# Side-chain swaps in a nanobody against a DUF7041 domain

The target is a DUF7041 domain-containing protein from Entelegynae: MTQSVEDISFVSRVVVKIPPVWKTNIPPWLKQCETAFSLARITNDETKFSHLIANIDSETLEHVSDIILNLPVTDKYLTLKNRLTSEFQDTETQQIKKTTV

The starting nanobody, numbered sequentially along its chain: EVQLVESGGGLVQPGGSLRLSCAASGRTSGILVIGWFRQAPGKGRELVASIFWSGTRRYYPDSVEGRFTISRDNAKRMVYLQMNSLRAEDTAVYYCAAFARLSPFDFTTYWGQGTQVTVSS

Predicted complex (target, then binder):
């Protein structure tokens, strides 16, 4: 049946389902987003960026307003992913609590 | 389509103050982040303040922290930059910029025309 191939491709191309941001678990949430992009066969950096921004709440976006206005020409998703990872993993590092050396 | 128009630039002495205004018009409901850049002669553009359209968190680089304050009035669709304790190195063309959603997954950045700020005795 030819219908099944086109139906699968249509779903993969037009619908990606990523969860709303997990404010206290952003790195695992980003991993879930990347799995969703892979399942939907989304590889374009700017497309990934648009989906990520659409699913981040306003409070999380406030922490990255500077880079949102100053995005590079390429690697927009990579830039945002790296910034979110850095912003929200620092609270778990020893540098915050024990690293006054 | 969003249009941004800056005003309030001018000549001021060191230590003085200026207030810049950015009027946003058109389809402003999609704006997520708005801010101010500056560009001195022979230099690249530098972000000097940003604020979320619906939030309260503001950003400033170290070069202007404590001297510049960004604010907004969403009902009037206005964004302001209060610049205090101005220095010669603040001389630049100041631009308003807005990052906006055009559709659920399409985004763009709009720029104003710029307003000149000159700090000179």

All structures here are computed rather than measured, as is every judgment that a swap strengthens, weakens or preserves binding.

Mutant 1. The variant with A to F at position 97 is predicted to be a far weaker binder than its parent, the starting design. At the base of CDR3, A97 only grazes target L69, and with phenylalanine no reliable complex emerges. The site probably has room for a methyl group but not a ring.

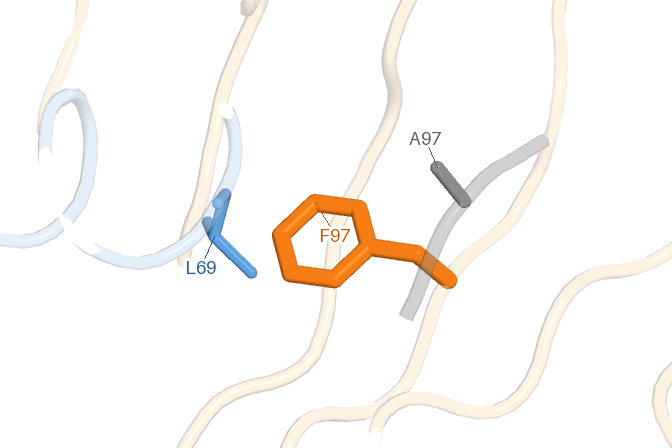
A to F at position 97 beside target L69, with the old side chain gray, the new one orange and the target blue. Each close-up shows one of several predicted models, with close polar atoms joined by dashes; the text follows the consensus of the predictions, so the two can differ.

Mutant 2. With S to T at position 50, in CDR2, the predicted interaction is reinforced. The binder's serine hydrogen-bonds to target S65. Threonine keeps that bond and also rests against target S65 and L69, while framework F37 gains contact with target N70. The added methyl group plausibly fills a small gap without costing the hydroxyl. This mutant becomes the parent.

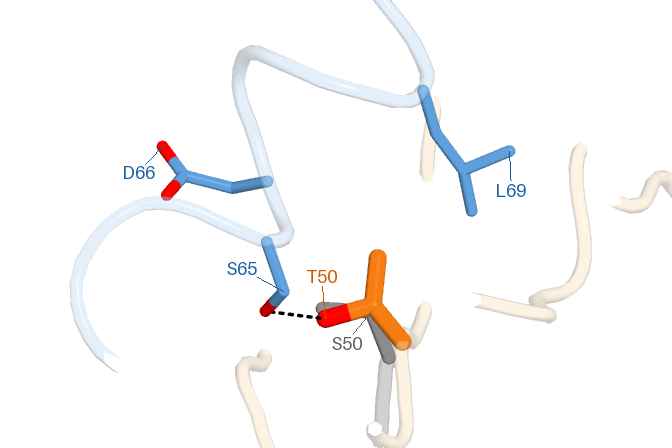
S to T at position 50, with target S65, D66 and L69.

Mutant 3. Swapping F to Y at position 105, in CDR3, is expected to leave an about equally good binder. Either ring lies against target S50, H51 and A54, and the backbone hydrogen bond to target S50 persists. The extra hydroxyl finds no evident role, and the parent stays.

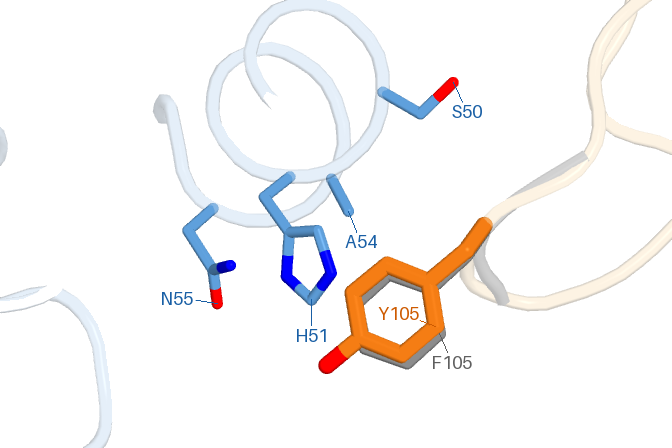
F to Y at position 105, with target S50, H51, A54 and N55.

Mutant 4. The variant with Y to H at position 59, in CDR2, is much like the parent in predicted binding. Histidine meets target D66 as tyrosine does, so a smaller polar ring seems sufficient. Binder T50 trades packing against target S65 for D66, and binder V33 loses target I68. The swap is not retained.

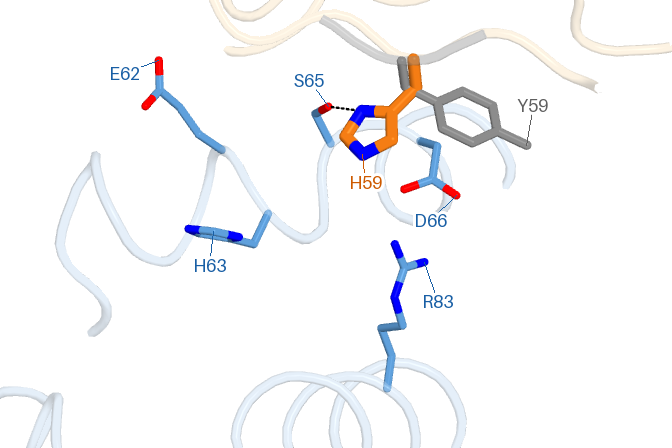
Y to H at position 59, with target residues including E62, H63 and D66.

Mutant 5. With A to M at position 97, the modelled interaction is severely undermined. Alanine's light touch on target L69 gives way to a complex that cannot be placed with confidence. Flexible methionine fares as poorly as rigid phenylalanine, which suggests that size is the obstacle.

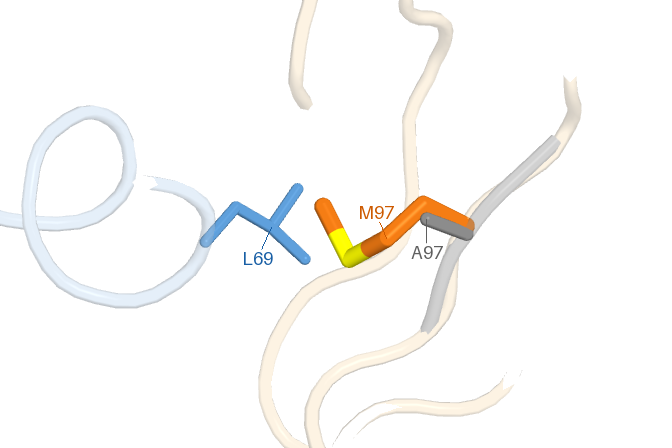
A to M at position 97 near target L69, with the mutant laid onto the parent's pose.

Mutant 6. Swapping G to K at position 35, Y to P at position 59 and T to A at position 109 is predicted to leave a much weaker binder. In the parent, G35 of CDR1 and T109 of CDR3 skim target L69, and Y59 meets target D66. The mutant has no dependable pose. A charge crowded against leucine or a proline in a strand could be responsible, but the effects cannot be separated.

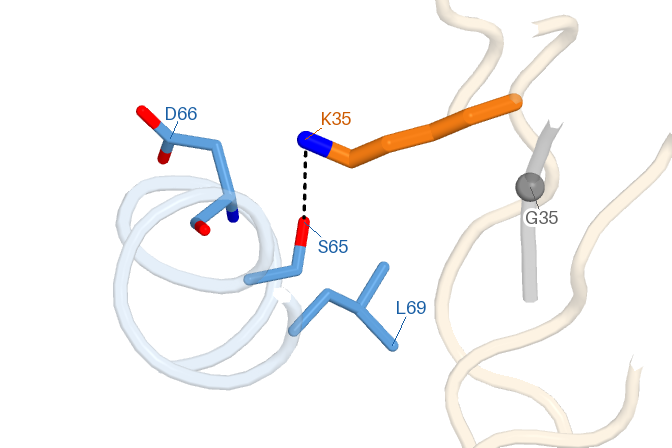
G to K at position 35, with target S65, D66 and L69.

Mutant 7. The variant with L to F at position 32, R to F at position 57 and F to M at position 107 is computed to bind far more weakly. In the parent, L32 of CDR1 makes no consistent contact, R57 of CDR2 lies along target E62 and H63, and F107 of CDR3 covers target S50 and I53. No trustworthy complex forms. Losing a positive charge beside glutamate is one possible cause among several.

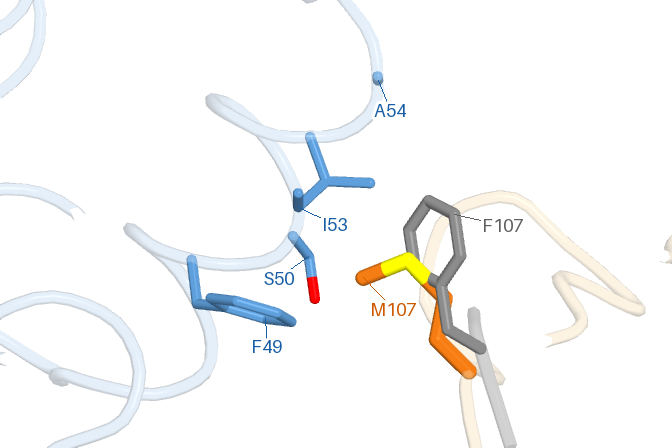
F to M at position 107, with target F49, S50, I53 and A54.

Mutant 8. With G to Y at position 55, in CDR2, the predicted interaction is undermined. Glycine hardly reaches target E62, whereas tyrosine settles against target S58. Binder F99 and F107 gain contacts, but binder V33, R57 and Y59 lose target I68, H63 and D66, respectively. The ring appears to shift the binder at the expense of more useful contacts.

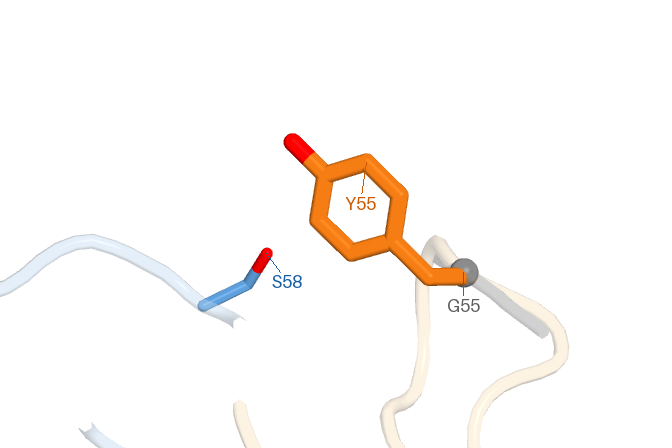
G to Y at position 55 near target S58, with the parent laid onto the mutant's pose.

Mutant 9. Swapping R to I at position 57, A to L at position 98 and R to T at position 101 is expected to leave a far poorer binder. The parent's R57 contacts target E62 and H63. In CDR3, A98 brushes target L69, and R101 brushes target I53 and A54. The mutant cannot be placed reliably, and the lost charges and added bulk are all candidate causes.

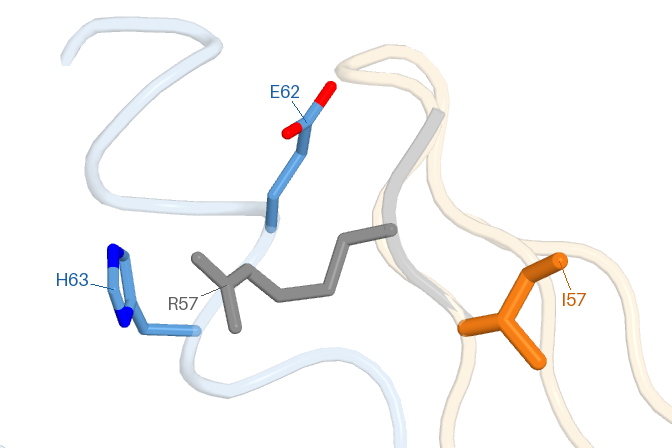
R to I at position 57 near target E62 and H63, with the mutant laid onto the parent's pose.

Mutant 10. The variant with V to Q at position 33, in CDR1, is predicted to bind much more weakly than the parent. Valine nestles against S65, I68 and L69 on a target helix, while glutamine yields no credible pose. A longer side chain ending in a polar amide probably suits this largely hydrophobic patch poorly.

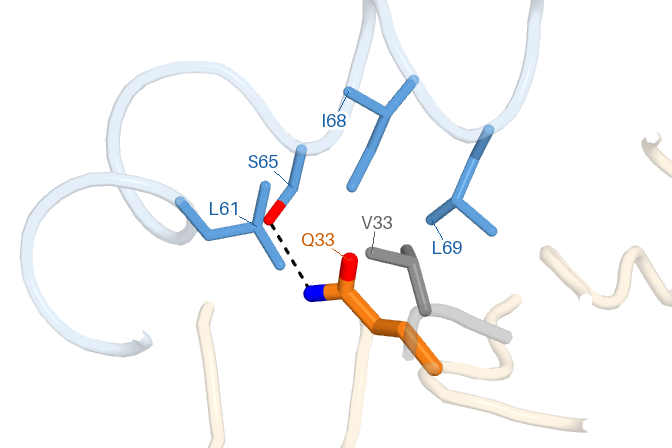
V to Q at position 33, with target L61, S65, I68 and L69.

Mutant 11. With T to L at position 56, in CDR2, the computed interaction is essentially undisturbed. Both residues are at the very edge of contact with target E62, so leucine seems to have little to bury. The parent keeps its threonine.

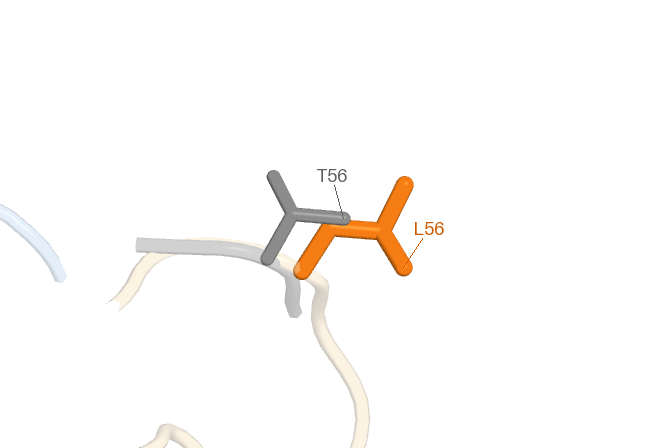
T to L at position 56, with no target residue near enough to be drawn.

Mutant 12. Swapping V to F at position 33 is predicted to leave a weaker binder. The ring keeps valine's partners, target S65, I68 and L69. Binder F99 and F107 gain target I53 and A54, respectively, but binder T50 no longer presses against target S65. The loss is milder than with glutamine, suggesting that this site prefers a side chain that is both nonpolar and compact.

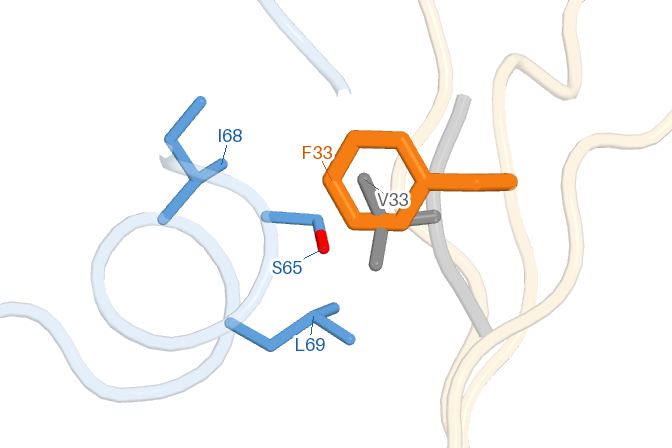
V to F at position 33, with target S65, I68 and L69.

Mutant 13. The variant with Y to H at position 59, P to R at position 104 and F to Y at position 105 is predicted to be a stronger binder than the parent. H59 and Y105 keep their predecessors' contacts. In CDR3, P104 grazes target A54, and arginine grazes N55 as well. Binder T50 loses its hydrogen bond to target S65, so the contacts do not explain the gain. The swaps at 59 and 105 are neutral singly, but R104 is never tested alone, and the credit belongs to the combination. All three enter the new parent.

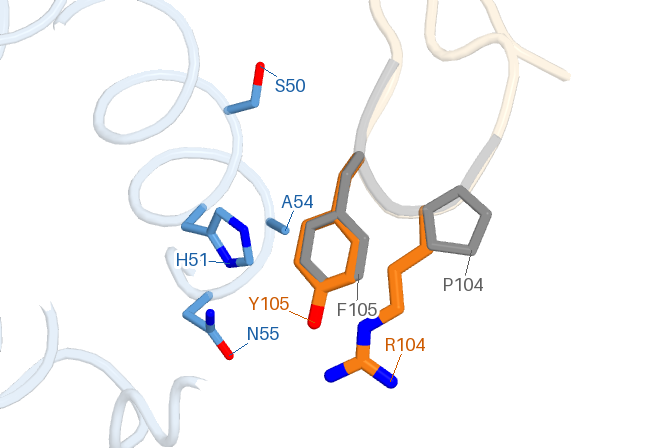
F to Y at position 105 and P to R at position 104, with target S50, H51, A54 and N55.

Mutant 14. With Y to N at position 105, the modelled interaction is weakened. Asparagine preserves the backbone hydrogen bond to target S50 but gives up the ring's packing against target S50, H51 and A54. The bond apparently cannot make up for the missing nonpolar surface, and tyrosine stays.

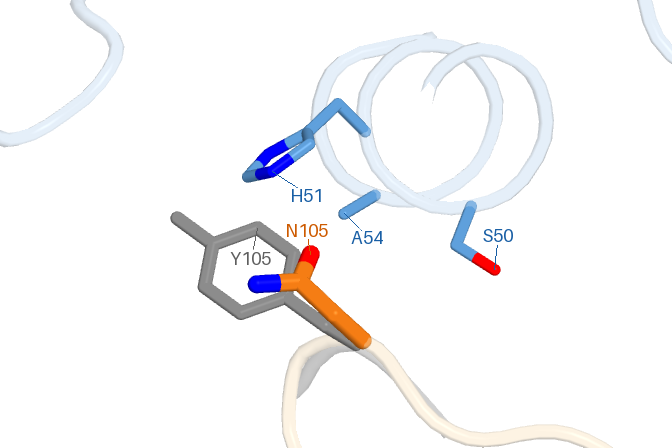
Y to N at position 105, with target S50, H51 and A54.

Mutant 15. Swapping F to P at position 52, in CDR2, is expected to leave a stronger binder. In the parent, phenylalanine spans target S58, L61 and E62. Proline touches only E62, but binder V33 now reaches target L61. Removing the bulky ring may let the helix sit closer to CDR1, and proline may also stiffen the loop. This mutant becomes the parent.

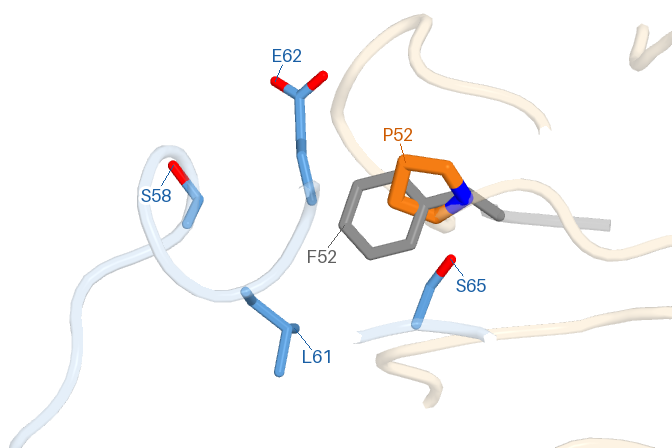
F to P at position 52, with target S58, L61, E62 and S65.

Mutant 16. The variant with F to I at position 99, in CDR3, is a weaker binder by prediction. Phenylalanine bridges target F49 and I68, whereas isoleucine contacts I68 and L69 and misses F49. Binder V33 also loses target L61, and binder F107 loses target S50. The ring's reach and aromatic partner seem to matter beyond hydrophobicity alone.

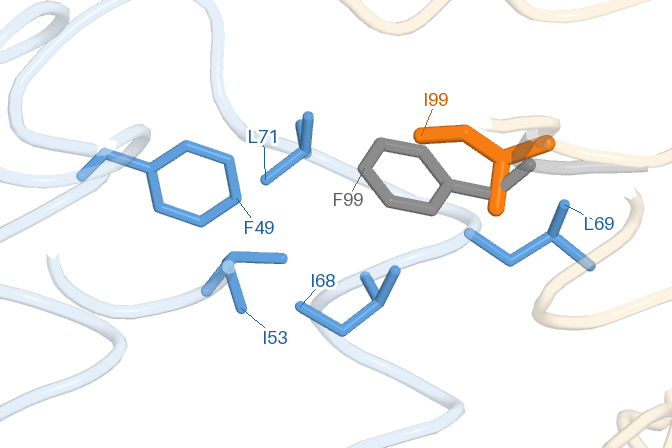
F to I at position 99, with target residues including F49, I68 and L69.

Mutant 17. With G to N at position 55, A to L at position 98 and F to M at position 107, the predicted interaction is badly undermined. Binder N55 gains packing and a hydrogen bond with target E62, but binder T56 and R57 lose their backbone bonds to it. L98, like alanine, only skims target L69. M107 keeps target I53 and loses target S50, while binder R101 bonds to the backbone of I53. The new bonds evidently do not offset the losses, though no single swap can be blamed.

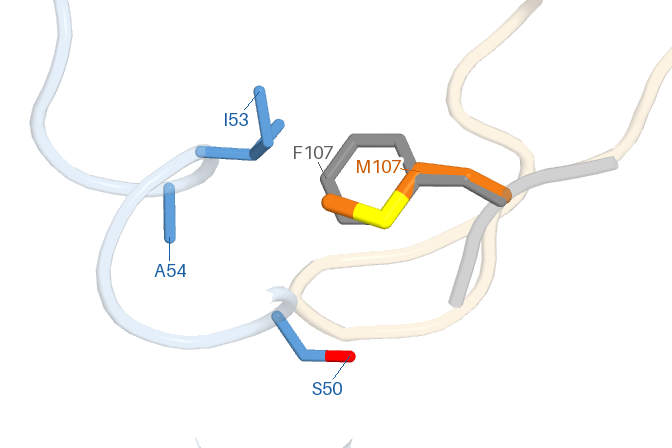
F to M at position 107, with target S50, I53 and A54.

Mutant 18. Swapping Y to V at position 105 is predicted to leave about as good a binder. Valine retains contact with target H51 but loses target S50 and A54, including the backbone hydrogen bond. The contacts do not fully explain this tolerance. Since phenylalanine, tyrosine and valine serve where asparagine falls short, nonpolar surface may matter more than the bond. The parent is kept.

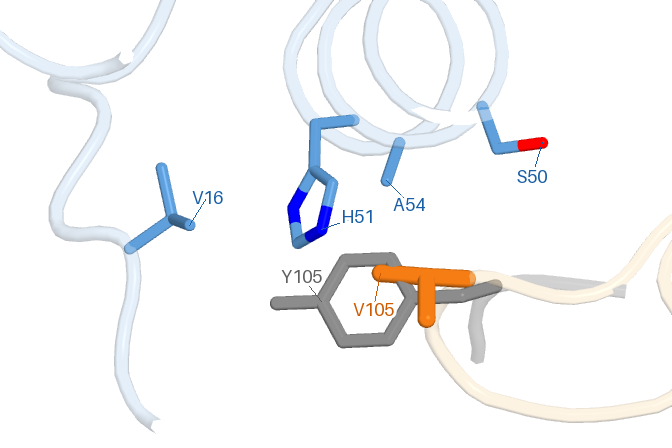
Y to V at position 105, with target V16, S50, H51 and A54.

The best design is mutant 15, which carries S to T at position 50, F to P at 52, Y to H at 59, P to R at 104 and F to Y at 105. It is predicted to bind far better than the starting nanobody, with a confidently modelled interface in which binder T50 again hydrogen-bonds to target S65.

Its sequence is: EVQLVESGGGLVQPGGSLRLSCAASGRTSGILVIGWFRQAPGKGRELVATIPWSGTRRHYPDSVEGRFTISRDNAKRMVYLQMNSLRAEDTAVYYCAAFARLSRYDFTTYWGQGTQVTVSS

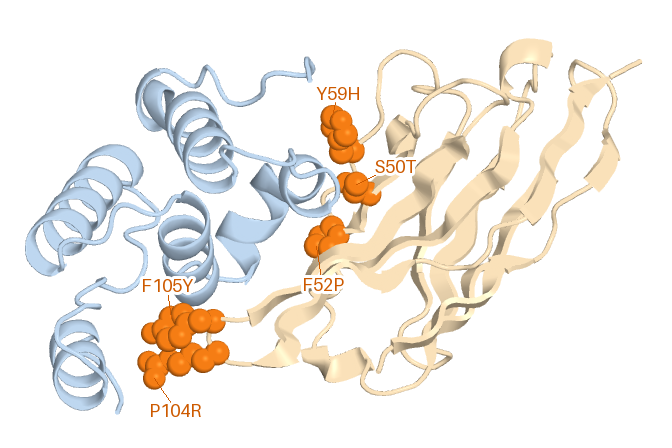
The whole final complex, with the target pale blue, the binder pale orange and the side chains that differ from the start as orange spheres.

The predictions favor a close, mostly nonpolar fit to the target's helices. Around target L61, S65, I68 and L69, they favor compact valine at binder position 33, threonine at 50 for its hydroxyl and methyl groups, and proline over phenylalanine at 52. Binder L32, F37 and L47 complete this surface. Along the polar stretch of target E62, H63 and D66, the best design uses backbone hydrogen bonds from T56 and R57, and a ring at 59, where histidine and tyrosine both serve.

In CDR3, the predictions favor an aromatic ring at 99 to reach target F49 and I68, and nonpolar surface at 105 against target H51. F107 covers target S50 and I53, although it, like R57, is only ever replaced alongside other residues. R104 is supported only in combination with H59 and Y105.

The predictions disfavor bulk at binder positions 97 and 55, a large or polar residue at 33, and a small polar one at 105. An added contact is a poor guide when it displaces those already holding the target's helices.